The starting design was a 64-residue minibinder against Hcp, the tube protein of the type VI secretion system of Pantoea sp.

Target sequence: MASSLFMRVDGISGESQDADHQGWIDILYFTWGASQPGNMHTGGGGGAGKVSFKDLSVVAYIDRATPPLLKYCASGKHISKVEVVSCKAGGTQMEYCLITLEDVLMTDINFSGSQGPDGIAMRYGFQAAKINYAYWEQAANGGKGPQTSTGWNIKENREI

Starting design: NYLSVEEILEILKELYEEFKELFEDMEENIDDYSEEEIDYVFSQMKAVAKKIAEYRKKLKAAQQ

Every structure and every effect on binding described here was computed, so each is a plausible estimate and not a measurement.

The binder laid two helices against the target. From the first, Tyr16, Phe19, Lys20 and Phe23 covered a largely hydrophobic patch formed by target strand residues Ile109, Phe111, Gly113, Ile120 and Met122, together with loop residue Ile62. Further along, binder Met26, Glu27 and Ile30 met a target helix around Leu70. From the binder's second helix, Phe42 and Met45 rested near target Ile62, Ala49 and Ile52 touched target Ile120, and Arg56 hydrogen-bonded to the target's backbone. Each mutant was made from the best design so far, the incumbent, and compared with it.

The first mutant, Lys20→Phe, replaced a lysine that lay against target Phe111. The prediction: a worse binder, so the starting design stayed. The new ring also lay against Phe111 and found no additional partner. The contacts did not explain the loss, but pairing two aromatic rings was evidently no guarantee of a gain.

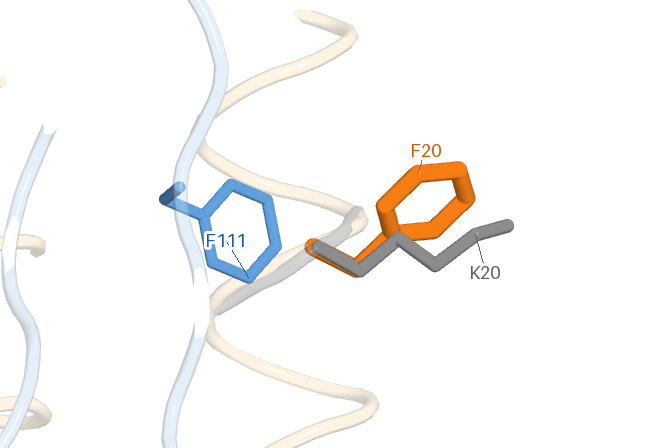
Lys20→Phe beside target Phe111, with the old side chain in gray, the new one in orange and the target in blue. Only one of the repeated predictions is pictured each time, with dashes for its possible hydrogen bonds; the discussion ignores those that don't recur across predictions.

Phe42→Ile changed a ring that spanned target Ile62, Asp63, Arg64, Thr66 and Pro67. In modelled binding, the mutant was about unchanged, and it was not kept. Isoleucine reached only Ile62 and Pro67, and binder Ala49 left target Ile120. New contacts elsewhere may have compensated, including binder Met26 against target Pro67 and a salt bridge from binder Lys46 to target Glu15.

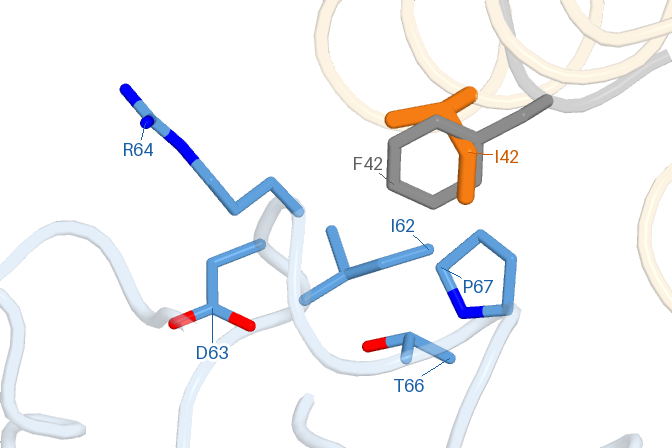
Phe42→Ile with target Ile62, Asp63, Arg64, Thr66 and Pro67.

Phe19→Leu + Ile38→Tyr + Arg56→His involved both helices. Phe19 had sat on target Ile62, Phe111 and Ile120, Ile38 had grazed target Pro67 and Lys71, and Arg56 had bonded to the backbone of target Gly113 and Gly116. For this mutant, the predicted strength of binding shrank sharply. It could not be placed reliably on the target, so no single change could be blamed, and all were dropped.

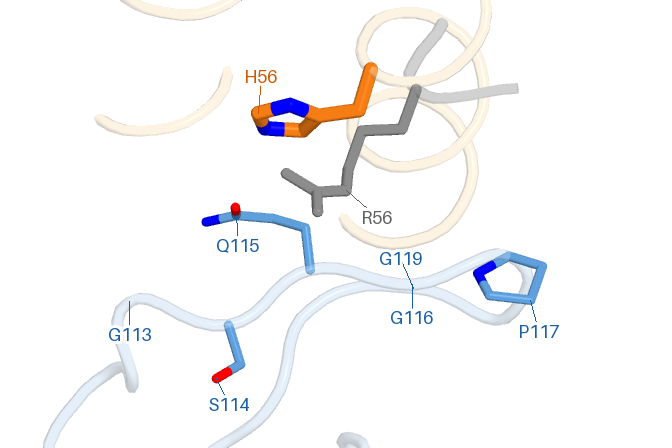
Arg56→His beside target Gly113 through Pro117 and Gly119.

Phe19→Leu + Phe23→Leu + Asp31→Gln altered the same Phe19, its neighbor on target Ile109, Phe111 and Met122, and an aspartate that skimmed target Lys71, Ala74 and Ser75. Once these changes were introduced, the computed interaction weakened greatly, and the incumbent stood. No dependable binding arrangement emerged. Shrinking adjacent rings may have left the hydrophobic patch poorly covered, though the changes were not tested separately.

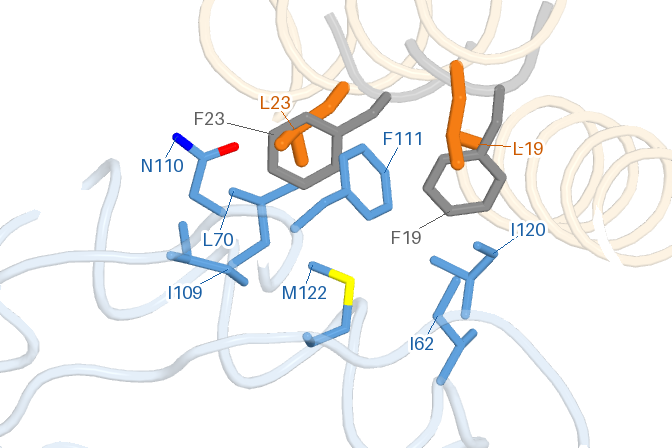
Phe19→Leu and Phe23→Leu over target residues including Ile62, Ile109, Phe111, Ile120 and Met122.

In Glu27→Ser + Asp32→Lys + Lys46→Arg, the glutamate had leaned on target Leu70, while the other two had no lasting target contact. All told, the mutant was predicted to bind more strongly, and it became the incumbent. Ser27 only brushed Leu70, Lys32 remained without a partner, and Arg46 formed a salt bridge with target Glu15. Arginine's long reach and broad charged group suit a carboxylate, making the bridge a plausible contributor, although this mutant alone could not divide the credit.

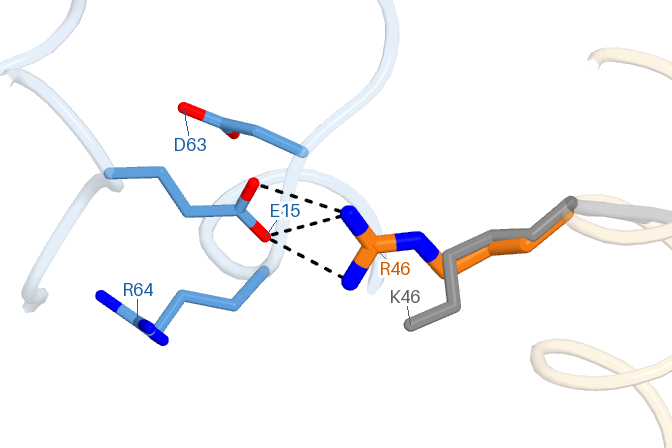
Lys46→Arg with target Glu15, Asp63 and Arg64.

Phe42→Leu returned to the ring lying along target Ile62, Asp63, Arg64, Thr66 and Pro67. Predicted affinity stayed about the same, and phenylalanine was retained. Like isoleucine, leucine touched only Ile62 and Pro67, while binder Met26 gained target Pro67 and binder Arg46 gained target Asp63. A smaller hydrophobic side chain seemed adequate here, perhaps because its neighbors took up some of the slack.

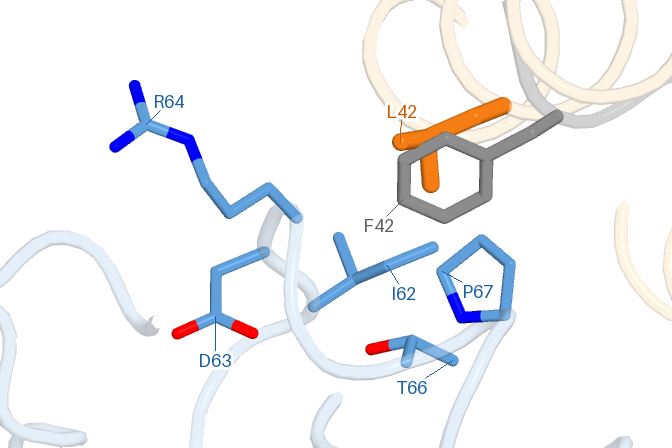
Phe42→Leu with target Ile62, Asp63, Arg64, Thr66 and Pro67.

Arg56→Asn shortened a side chain that, in the incumbent, hydrogen-bonded to the backbone of target Gly113, Gly116 and Pro117. The computed result: a better binder, and the new incumbent. Asn56 bonded to the backbone of target Ser114 instead, while binder Ile52 gained target Gly119 and binder Ala53 gained target Asp118. The compact amide probably let the helix settle closer to this loop while still supplying a hydrogen bond.

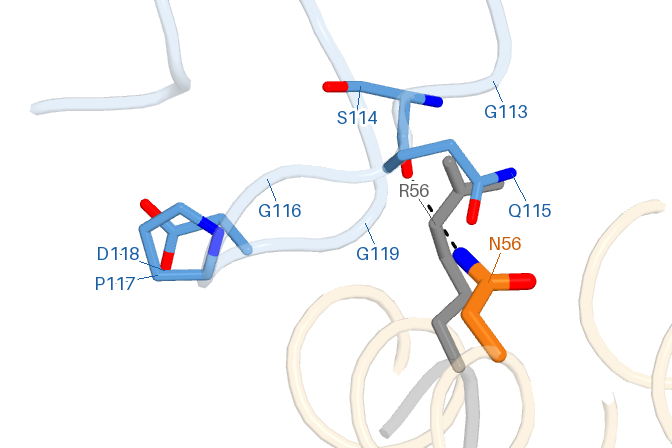
Arg56→Asn beside the target stretch from Gly113 to Gly119.

Lys20→Ser trimmed the lysine resting on target Phe111. Binding-wise, the mutant was predicted to be essentially unchanged, so lysine stayed. Serine scarcely reached Phe111, suggesting that this contact contributed little. The earlier penalty for phenylalanine may therefore have reflected its bulk more than the loss of lysine.

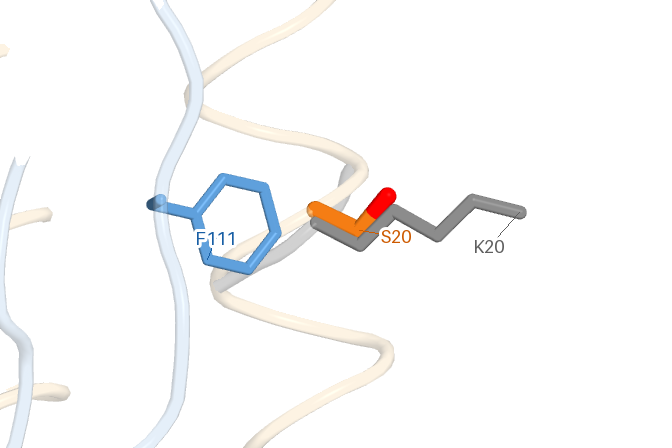
Lys20→Ser beside target Phe111.

Arg46→Thr replaced the arginine paired with target Glu15. The expected strength of binding shrank, and the change was discarded. Threonine held no steady contact, binder Ile52 lost target Gly119, and binder Asn56 lost its bond to target Ser114. A short, neutral side chain cannot form the salt bridge, which probably accounted for part of the decline.

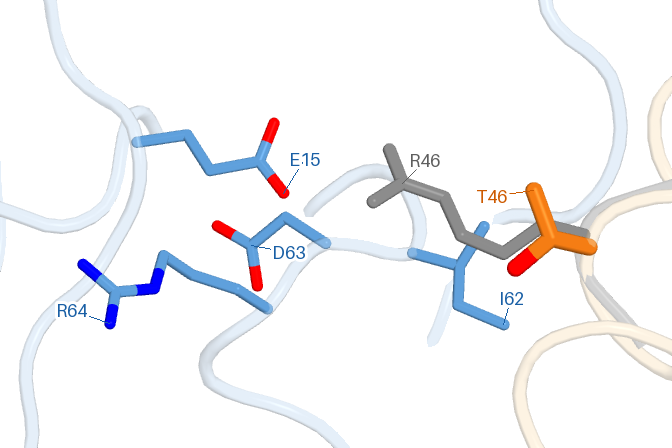
Arg46→Thr with target Glu15, Ile62, Asp63 and Arg64.

Phe23→Leu + Ala53→Val + Asn56→Glu changed the ring on target Ile109, Phe111 and Met122, the alanine on target Asp118, and the amide bonded to target Ser114. With these in place, the modelled interaction weakened severely, and none was kept. Leu23 traded target Ile109 for Leu70, Val53 moved to target Gly119, and Glu56 touched target Gln115 without the backbone bond. Binder Tyr16 also slid from target Gly113 and Ile120 to Phe111. Disturbed packing and a negative charge near target Asp118 were both possible causes.

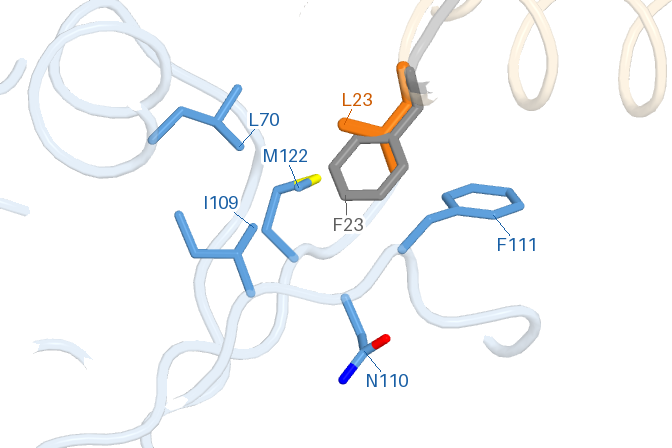
Phe23→Leu with target Leu70, Ile109, Asn110, Phe111 and Met122.

Arg46→Ala cut the partner of target Glu15 down to a methyl group. Overall, the mutant was predicted to bind far more weakly, so arginine remained. The salt bridge vanished, along with packing between binder Ile38 and target Pro67, binder Phe42 and target Thr66, and binder Ile52 and target Gly119. Together with the threonine result, this suggested that Arg46 helped seat the whole second helix.

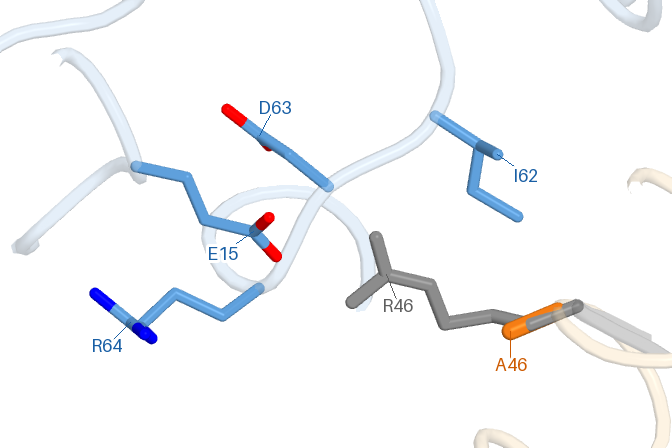
Arg46→Ala with target Glu15, Ile62, Asp63 and Arg64.

Glu35→Asp shortened an acidic residue in glancing contact with target Lys71. Predicted affinity held roughly level, and the incumbent was retained. Aspartate made the same marginal contact. Keeping the charge at the rim of the interface presumably left little to gain or lose.

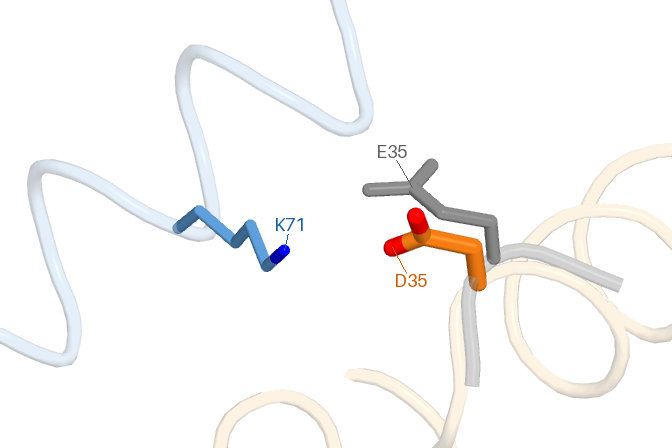
Glu35→Asp beside target Lys71.

Asp31→Leu replaced the aspartate that hardly reached target Lys71, Ala74 and Ser75. The prediction: a better binder, which took over as incumbent. Leu31 settled against Ala74 and Ser75, extending the interface along the target helix. A nonpolar side chain can cover such small residues without the cost of stripping water from a charge, which likely favored leucine.

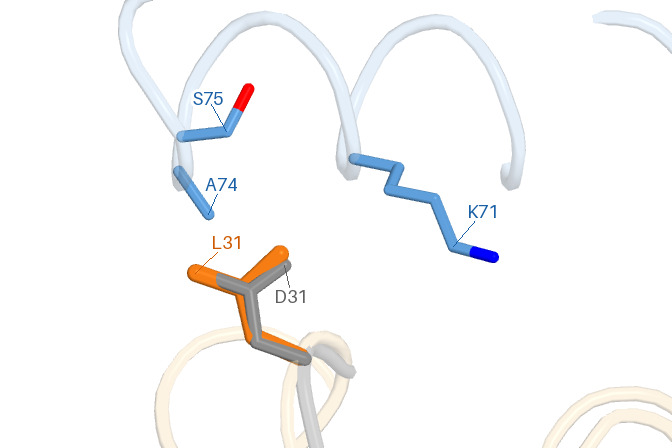
Asp31→Leu with target Lys71, Ala74 and Ser75.

Phe19→Tyr added a hydroxyl to the ring nestled among target Ile62, Phe111 and Ile120. In computed binding, the mutant was impaired, and it was set aside. Tyrosine touched the same residues, so the contacts alone offered no explanation. One reasonable inference was that these oily surroundings gave the hydroxyl no good hydrogen-bonding partner.

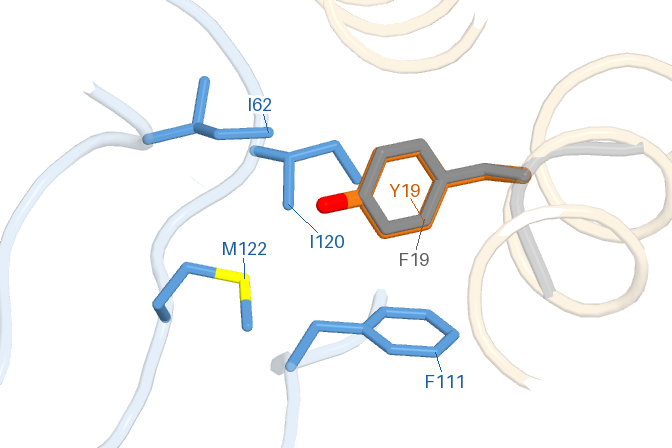
Phe19→Tyr among target Ile62, Phe111, Ile120 and Met122.

Phe19→Pro + Ile30→Thr + Phe42→Tyr changed that same ring, the isoleucine on target Pro67, Leu70 and Lys71, and the ring stretching from target Ile62 to Pro67. For this mutant, modelled binding strength fell steeply, and the incumbent stood. The binder's position became too uncertain to read contacts from. Proline tends to disrupt helices and the other changes added polarity to packing positions, but their shares could not be separated.

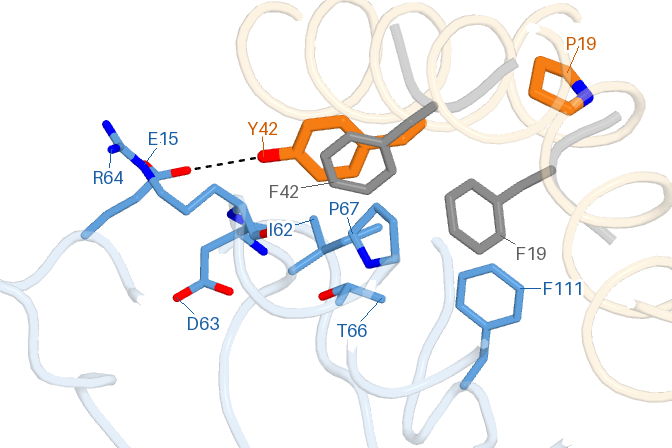
Phe42→Tyr and Phe19→Pro with target residues including Ile62, Thr66, Pro67 and Phe111.

Leu31→Ala pared back the leucine lying on target Ala74 and Ser75. Once it was introduced, the predicted interaction weakened greatly, so leucine was kept. No trustworthy placement of the binder was found. Alanine was probably too short to preserve the packing, although that did not explain the size of the loss, since earlier designs had docked with an aspartate that made little contact.

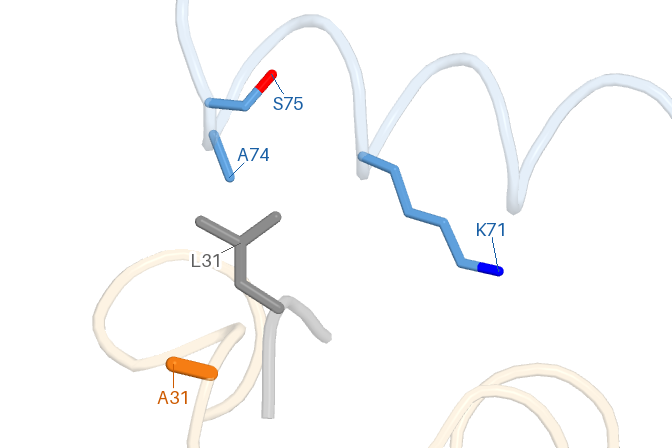
Leu31→Ala with target Lys71, Ala74 and Ser75.

Met26→Phe + Ile30→Met + Leu31→His altered the residues facing the target helix. Met26 had touched its Leu70, Ile30 its Pro67, Leu70 and Lys71, and Leu31 its Ala74 and Ser75. All told, the mutant was expected to bind much more weakly, and it was rejected. Phe26 added target Pro67 and Met30 kept the isoleucine's partners, but His31 made no stable contact. Losing the leucine fitted the alanine result, though the other changes may also have hurt.

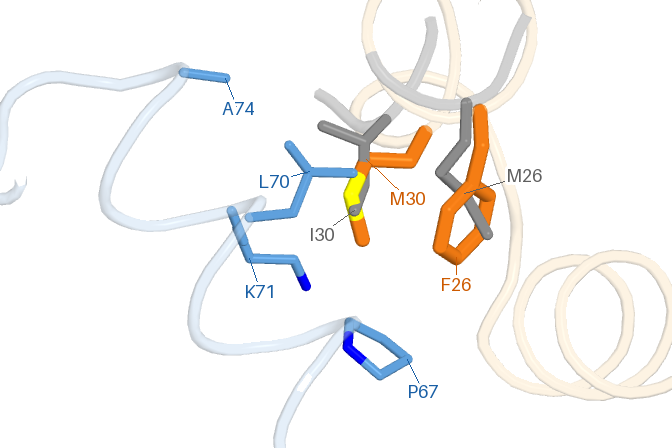
Ile30→Met and Met26→Phe with target Pro67, Leu70, Lys71 and Ala74.

Ala49→Leu enlarged a small residue sitting on target Ile120. Predicted affinity went down, and alanine stayed. Leucine reached target Ile62 as well as Ile120, but binder Ile52 lost target Gly119 and Ile120, and binder Ile30 lost target Pro67. The added bulk seemed to act as a wedge, gaining local contact at the expense of packing elsewhere.

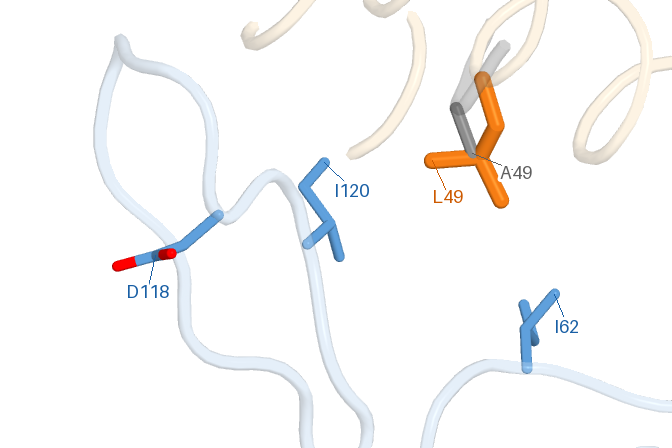
Ala49→Leu with target Ile62, Asp118 and Ile120.

Ile30→Glu put an acid in place of the isoleucine on target Pro67, Leu70 and Lys71. The modelled result: a far worse binder, which was not kept. Glu30 touched only target Ala74, while binder Phe23 lost target Ile109 and binder Ala53 lost target Asp118. No salt bridge formed with target Lys71, suggesting that this site called for nonpolar packing despite the nearby positive charge.

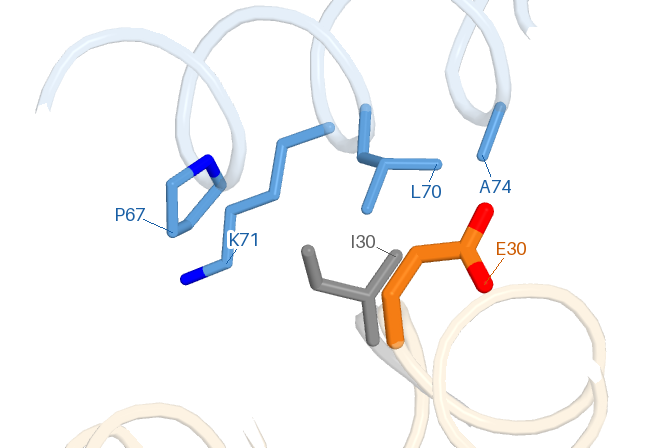
Ile30→Glu with target Pro67, Leu70, Lys71 and Ala74.

The best design overall carried Glu27→Ser + Asp31→Leu + Asp32→Lys + Lys46→Arg + Arg56→Asn. It was predicted to bind far better than the starting design, with a confidently modelled interface.

Final design: NYLSVEEILEILKELYEEFKELFEDMSENILKYSEEEIDYVFSQMRAVAKKIAEYNKKLKAAQQ

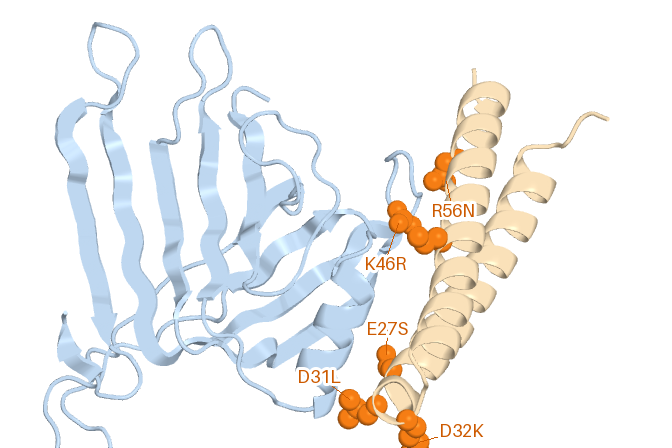
The final complex, with the target in pale blue, the binder in pale orange and the side chains that differ from the start as orange spheres.

Against this target, the predictions favored a hydrophobic center with well-placed polar contacts around it. Binder Phe19 and Phe23, flanked by Tyr16, covered the patch around target Ile62, Phe111 and Ile120. Sizeable aliphatic residues at binder positions 30 and 31 suited the target helix from Pro67 to Ser75, while binder position 42 accepted phenylalanine, leucine or isoleucine. On the polar side, the predictions favored arginine at 46 to pair with target Glu15 and a short amide at 56 to bond to the backbone of target Ser114. A small residue at 49 apparently let the second helix lie close to target Ile120. Binder Lys50 also bridged to target Asp118 in the final model, though its contribution was never tested.

The predictions disfavored a hydroxyl on the binder's ring at 19, phenylalanine at 20, an acid at 30, alanine at 31, short neutral residues at 46 and added bulk at 49. Extra contact at one position was no assurance of stronger predicted binding, and the favored side chains were those that fitted their own site while leaving the rest of the interface seated.